Mutating a minibinder against an Avibacterium phage tail assembly protein

Target, the phage tail assembly protein or possibly one domain of it: MSKQTEQPSNRIKLSRPITLGSGDLLEEVTVRRVTAGDHRKAAARCKNDPVATEYAVMAMVSGLQQEDFDALDWEDVQLIRGFLFDSAS

Starting binder, 70 residues: SEAERQIRNIYDYYKRQLRPFMSPEEFDRAFARAQREAAEEAGGGSAQDYVDLLMEKMFFLHIRMFAAAQ

Modelled complex:
Amino acid sequence: MSKQTEQPSNRIKLSRPITLGSGDLLEEVTVRRVTAGDHRKAAARCKNDPVATEYAVMAMVSGLQQEDFDALDWEDVQLIRGFLFDSAS
Amino acid sequence: SEAERQIRNIYDYYKRQLRPFMSPEEFDRAFARAQREAAEEAGGGSAQDYVDLLMEKMFFLHIRMFAAAQ
Repeated sequence: MSKQTEQPSNRIKLSRPITLGSGDLLEEVTVRRVTAGDHRKAAARCKNDPVATEYAVMAMVSGLQQEDFDALDWEDVQLIRGFLFDSAS
Repeated sequence: SEAERQIRNIYDYYKRQLRPFMSPEEFDRAFARAQREAAEEAGGGSAQDYVDLLMEKMFFLHIRMFAAAQ
């Protein structure tokens, strides 16, 4: 019997699964810790726009291509963001 | 200038994000400290080097405040 009622805090079950560019179905995301290098790459790509940079960082730490991350439901993006930046509010 | 616009955007964004963790006065002190540290670390570098460092400091300040609240 598979028991899926308990997950690590860094795993987020998507409220709306998405189909990746590969054709695979994505039902959950594992979010790794962000590094200074992640931020620097994202910030350079986004020309220090803080909103765009955080979105790029979220895609990177979720292991998703930007195109696939951009397909996530808004509520799922907010869950990922909350894990990294906004969950303390 | 472009650097000034970026700095204003960074300030406005992180003031909103850090509101649950600090008063406006505490935020202004933290932001000023980040500016001083970025300027020191950029040294004779470009204005873009300064803005890059400032953004990085504010990004990780937000993460640190989140972690401390857990």

The site is largely helical. Binder helix 1 meets target K47, P50, V51, E54 and R81, while helix 3 runs from target N48 past H39 and R40 to nonpolar V34, A36 and F85. All structures and binding outcomes here are computed, not measured. Each round mutates the best design so far, initially the starting binder.

Round 1. Would I63Q with F66Y be a gain or a loss for binding?

Result: Neither, as predicted, so neither mutation is kept. In helix 3, Q63 retains the isoleucine's contact with target F85, reaches A88, and hydrogen bonds to S87 and the L84 backbone. Y66 rests on target F85 instead of S87. Binder F59 loses target V57, perhaps offsetting the additions.

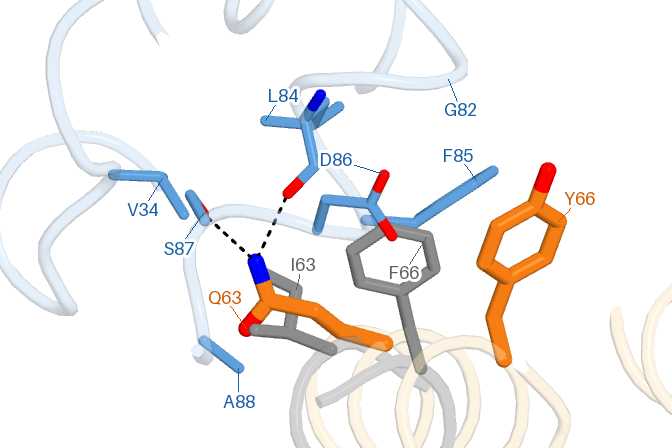
I63Q and F66Y near target L84, F85 and S87, with old side chains gray, new ones orange and target residues blue. Dashes in these pictures mark polar contacts in a single prediction; only those that persist from model to model count as bonds in the text.

Round 2. Can Q17E with P20Y be regarded as beneficial for engaging the target?

Result: No, the pair is predicted to be inconsequential and is dropped. In helix 1, E17 turns a hydrogen bond with target R81 into a salt bridge, without evident benefit. Binder loop position 20 makes no lasting contact either way.

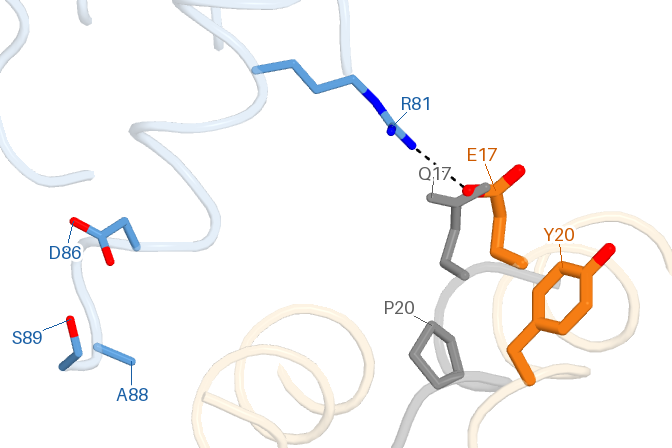
Q17E and P20Y with target R81, D86, A88 and S89.

Round 3. If the binder acquires E56Y and F60N, which way would binding move?

Result: Far downward, the prediction says. Helix 3 gives up a salt bridge to target R40 and a ring lying against V34, A36 and H39. The binder can no longer be placed reliably, and either loss could be responsible.

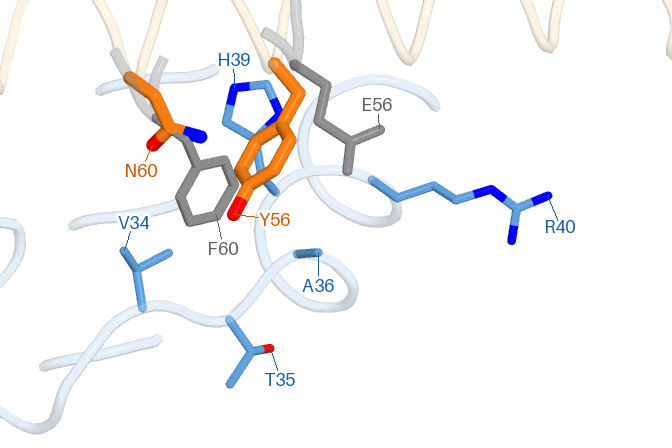
E56Y and F60N with target V34, A36, H39 and R40.

Round 4. Would Q17T with F66R hurt how this binder sticks?

Result: Yes, it is predicted to hurt. The shorter T17 loses the hydrogen bond to target R81. R66 trades target S87 for F85 and brings its positive charge near R81. Either the lost bond or repulsion might contribute.

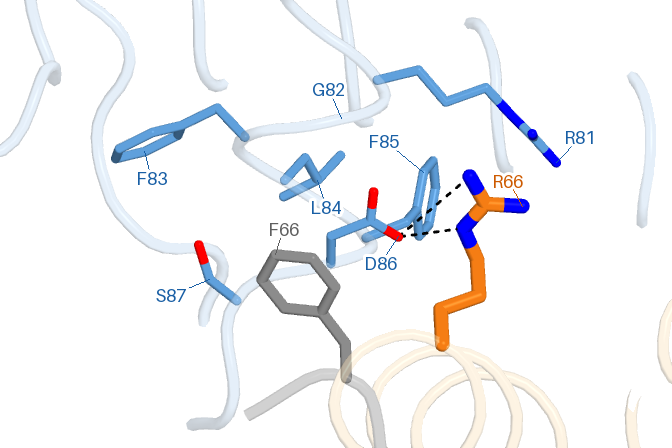
F66R with target R81, F85, D86 and S87.

Round 5. Are M55T and F60T expected to increase affinity?

Result: No; a large decrease is expected. Binder M55 normally lies against target H39, N48, P50 and T53, and F60 covers target V34 and A36. With small, branched threonines in their place, which also suit helices poorly, no dependable complex emerges.

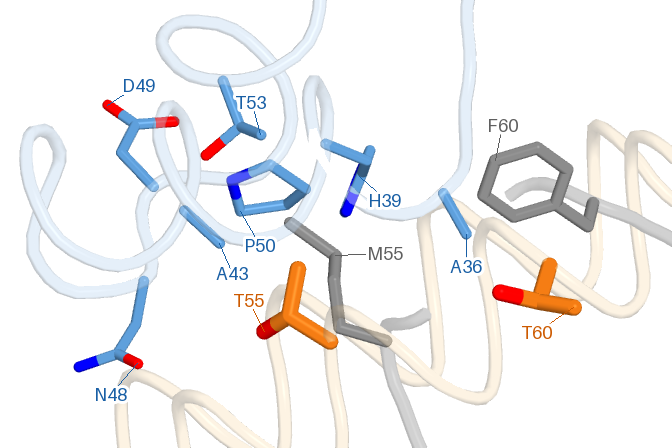
M55T and F60T with target A36, H39, N48 and P50.

Round 6. Is the interaction likely to be reinforced by Q48E with M55G?

Result: Yes, reinforcement is predicted, and this becomes the best design so far. In helix 3, binder position 48 only grazes target N48 before and after. G55 sheds the methionine's packing and just brushes target H39. The contacts do not explain the gain, though removing bulk might ease the fit.

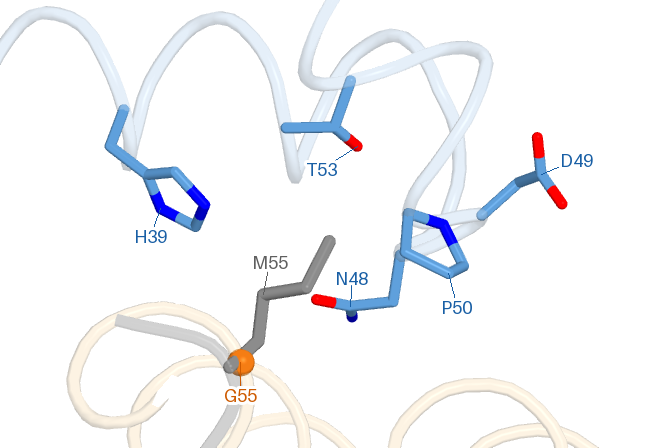
M55G with target H39, N48, P50 and T53.

Round 7. Would Y13K with E56Q be a gain or a loss?

Result: A large predicted loss, with the binder's placement uncertain. In helix 1, Y13 normally rests on target P50 and V51 and hydrogen bonds to E54, while binder E56 pairs with target R40. Lysine lacks the ring and glutamine the charge, and both may matter.

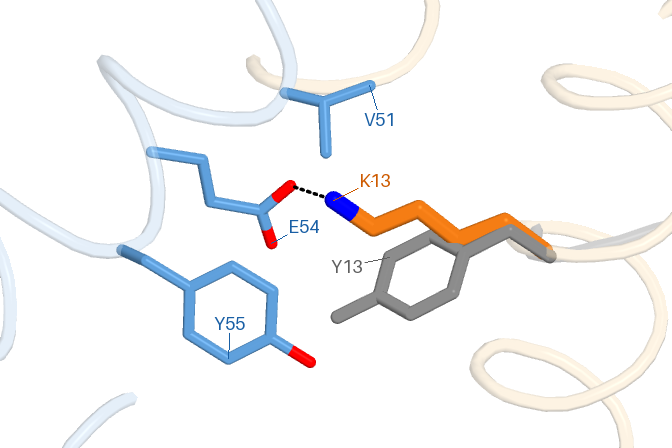
Y13K near target V51, E54 and Y55, with the old binder laid onto the new pose.

Round 8. Can I10S with V51K be regarded as beneficial?

Result: No, the pair is predicted to be highly detrimental, leaving no trustworthy binding arrangement. Binder I10 normally skims target N48 and P50, and binder V51 sits against N48. Polar replacements may disturb this contact or the binder's own packing.

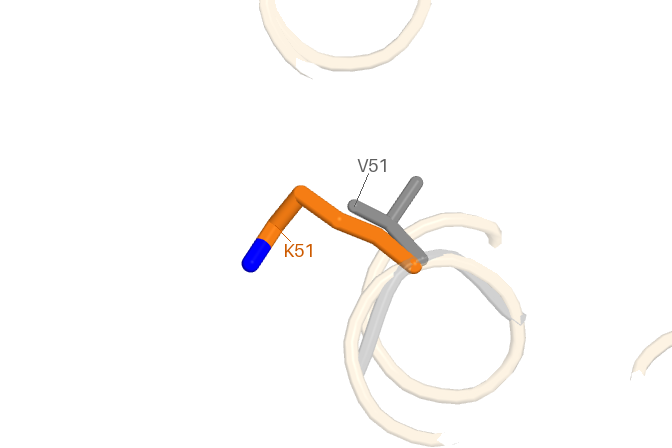
Binder V51K, with the old binder laid onto the new pose and no target residue close enough to draw.

Round 9. With F59R and F66Y, which way would binding move?

Result: Sharply downward in the model, with no settled pose. Binder F59 normally contacts target V34 and H39, and F66 now contacts target F85. Since F66Y is tolerated in round 1, albeit in a different context, the charge at 59 is the likelier cause.

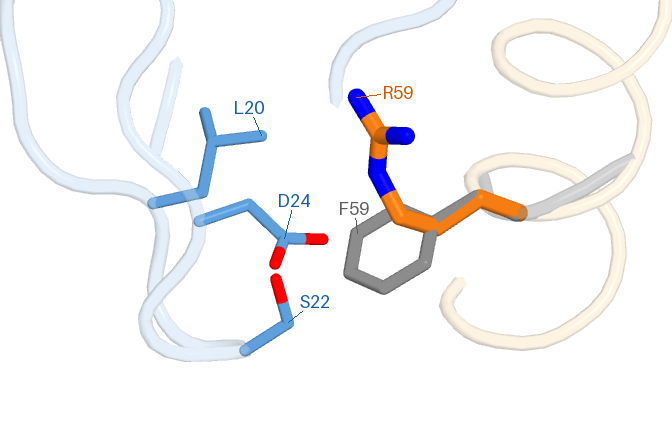
F59R near target L20, S22 and D24, with the old binder laid onto the new pose.

Round 10. Would F66W with A67L hurt binding?

Result: Yes, it is predicted to hurt. Near the end of helix 3, the larger side chains keep their respective contacts with target F85 and S89, but binder F59 loses target V34. The added bulk may nudge the helix out of place.

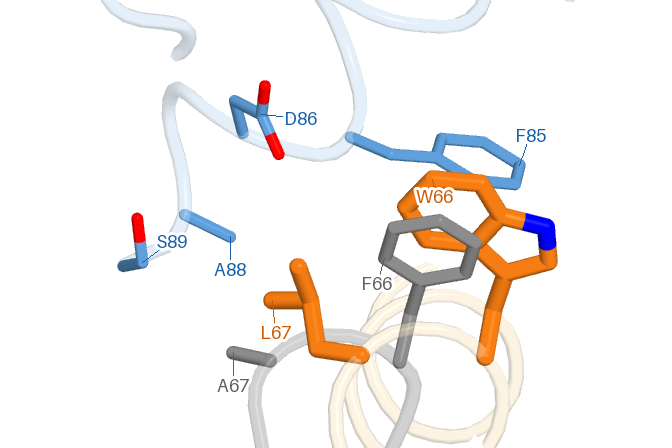
F66W and A67L with target F85, D86, A88 and S89.

Round 11. Are D52Q and F66R expected to increase affinity?

Result: Yes, a large increase is expected, and both are carried forward. In helix 3, Q52 exchanges a hydrogen bond to target N48 for light contact with R40, A43, A44 and N48. R66 stays on target F85 despite nearby R81, and binder I10 settles onto target P50. F66R also appears in the losing pair of round 4, so its companions seem to matter, and neither mutation earns sole credit.

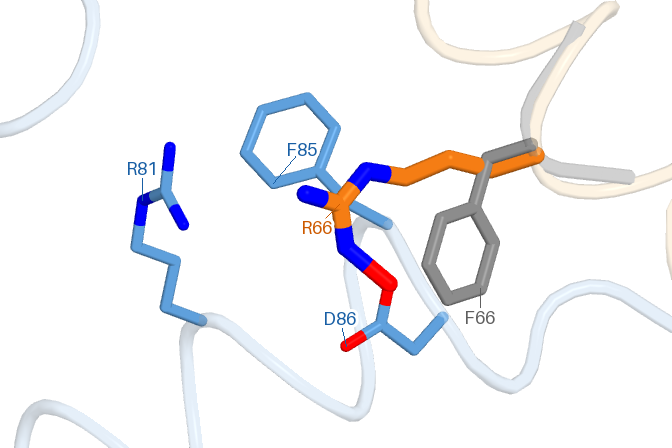
F66R with target R81, F85 and D86.

Round 12. Is the interaction likely to be reinforced by Q52N with F59L?

Result: No, it is predicted to be badly undermined, and the docking becomes uncertain. Binder Q52 touches the target only lightly, so losing the F59 ring from target V34 and H39 is the more plausible cause.

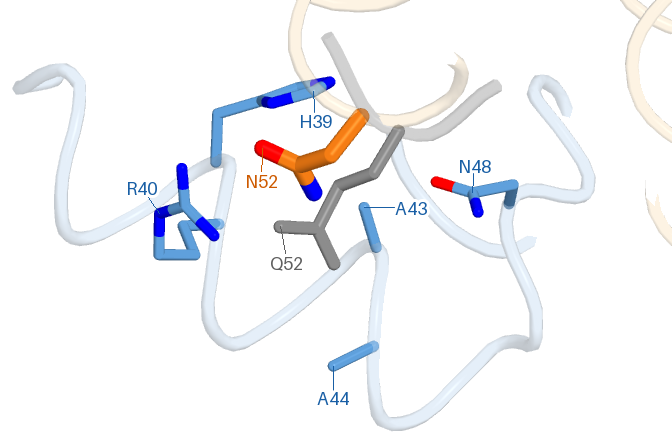
Q52N with target R40, A43, A44 and N48.

Round 13. Would I10S alone be a gain or a loss?

Result: A predicted loss. Isoleucine in helix 1 fits against the nonpolar ring of target P50, which the small, polar serine scarcely reaches. Hydrophobic bulk appears useful here.

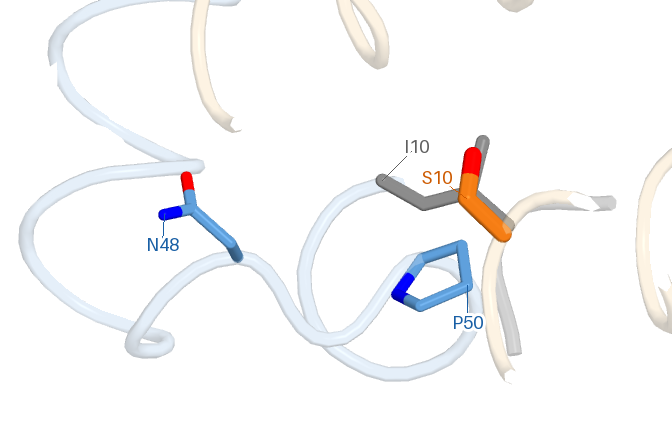
I10S with target N48 and P50.

Round 14. Can V51E with F59V be regarded as beneficial?

Result: No, the computed effect is severely detrimental, with no reliable placement. The pair puts a charge where binder V51 meets target N48 and shrinks the side chain facing target V34 and H39. Their effects cannot be separated.

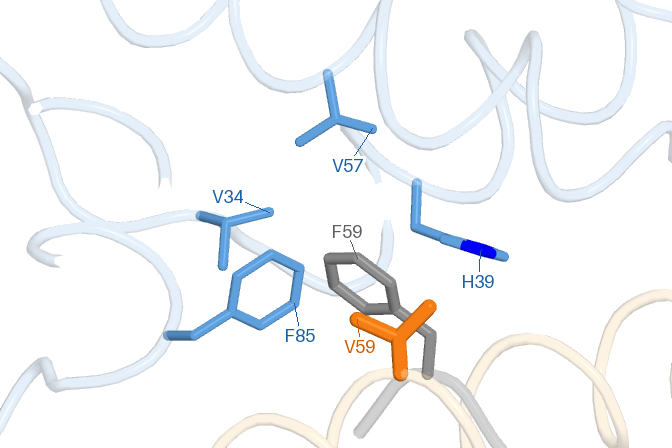
F59V with target V34, H39, V57 and F85.

Round 15. If the binder acquires N9K and R16E, which way would binding move?

Result: Probably nowhere; the prediction stays flat and the pair is set aside. In helix 1, K9 forms a salt bridge with target D49 and firms up a faint contact with P50, while binder position 16 remains unengaged. Extra contacts need not improve a design.

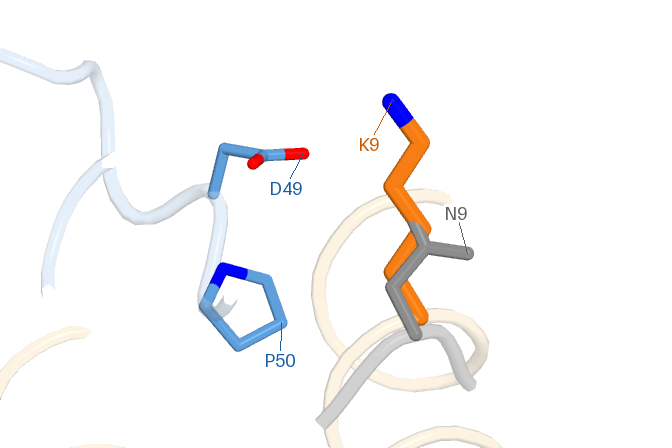
N9K with target D49 and P50.

Round 16. Would Y14H with F60N hurt binding?

Result: Yes, it is predicted to hurt greatly. Binder position 14 grazes target P50 either way, but N60 abandons target V34 and A36, and binder I10 slips off P50. Together with rounds 3 and 5, this suggests that F60 supplies important nonpolar cover.

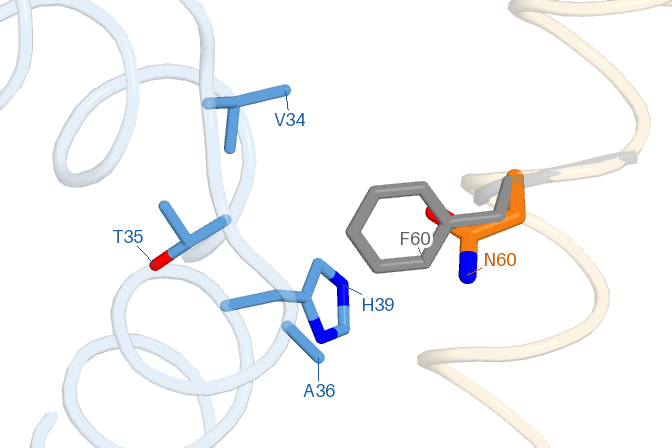
F60N with target V34, T35, A36 and H39.

Round 17. Is F59H expected to increase affinity?

Result: No; a steep decrease is expected, with no convincing complex. This lone mutation isolates binder position 59. Histidine's smaller, more polar ring apparently cannot replace phenylalanine against target V34 and H39.

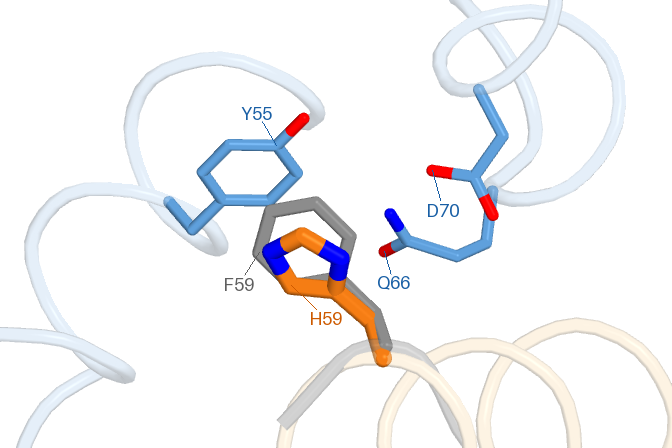
F59H near target Y55, Q66 and D70, with the old binder laid onto the new pose.

Round 18. Is the interaction likely to be reinforced by N9V with V51H?

Result: No, it is predicted to weaken. V9 gains packing on target P50 as binder I10 loses it, and H51 stays against target N48. Binder Q6 switches its hydrogen bond from the backbone of target K47 to that of N48, and the binder's E48 backbone also bonds to N48. The rearrangement seems to cost more than it returns.

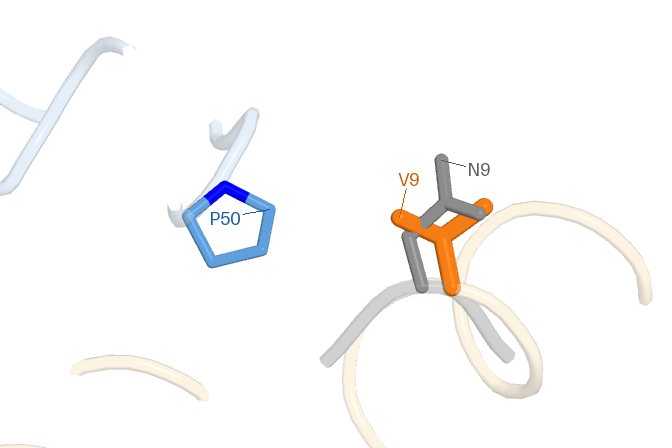
N9V with target P50.

Round 19. Would I63K be a gain or a loss?

Result: A predicted gain, and it is kept. In helix 3, lysine preserves contact with target F85, adds V34, and hydrogen bonds to the L84 and S87 backbones. Its long carbon chain plausibly supplies packing while its amine reaches carbonyl oxygens. Glutamine makes similar bonds in round 1 without a gain, but in a different background and without packing on V34.

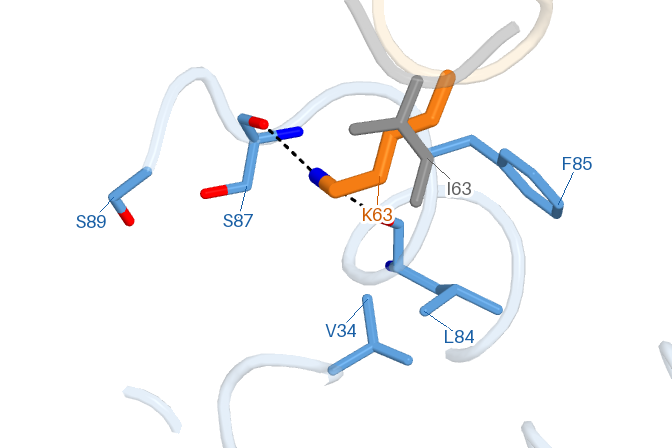
I63K with target V34, L84, F85 and S87.

The overall best design carries Q48E, D52Q, M55G, I63K and F66R. Its interface is confidently modelled, and it is predicted to bind far better than the starting binder.

Final sequence: SEAERQIRNIYDYYKRQLRPFMSPEEFDRAFARAQREAAEEAGGGSAEDYVQLLGEKMFFLHKRMRAAAQ

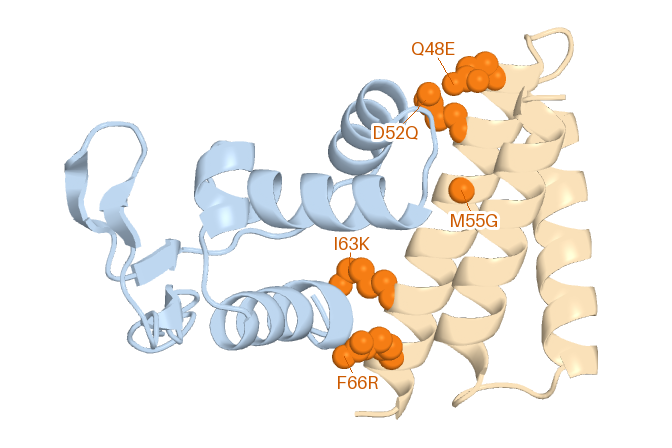
The final complex, with the target pale blue, the binder pale orange and mutated side chains as orange spheres.

The predictions favor phenylalanines at binder positions 59 and 60, together covering target V34, A36, H39, L84 and F85, and a hydrophobic I10 against target P50. They favor lysine at 63 for both packing and backbone hydrogen bonds. Glycine at 55 with glutamate at 48, and glutamine at 52 with arginine at 66, are supported only as pairs; in the final complex, R66 forms a salt bridge with target D86.

Binder Y13 against target P50, V51 and E54, binder V51 against target N48, and an acidic E56 opposite target R40 all seem worth preserving, though none is mutated alone. The predictions argue against replacing F59, putting small polar residues at 10 or 60, or enlarging 66 and 67 together with bulky hydrophobic side chains.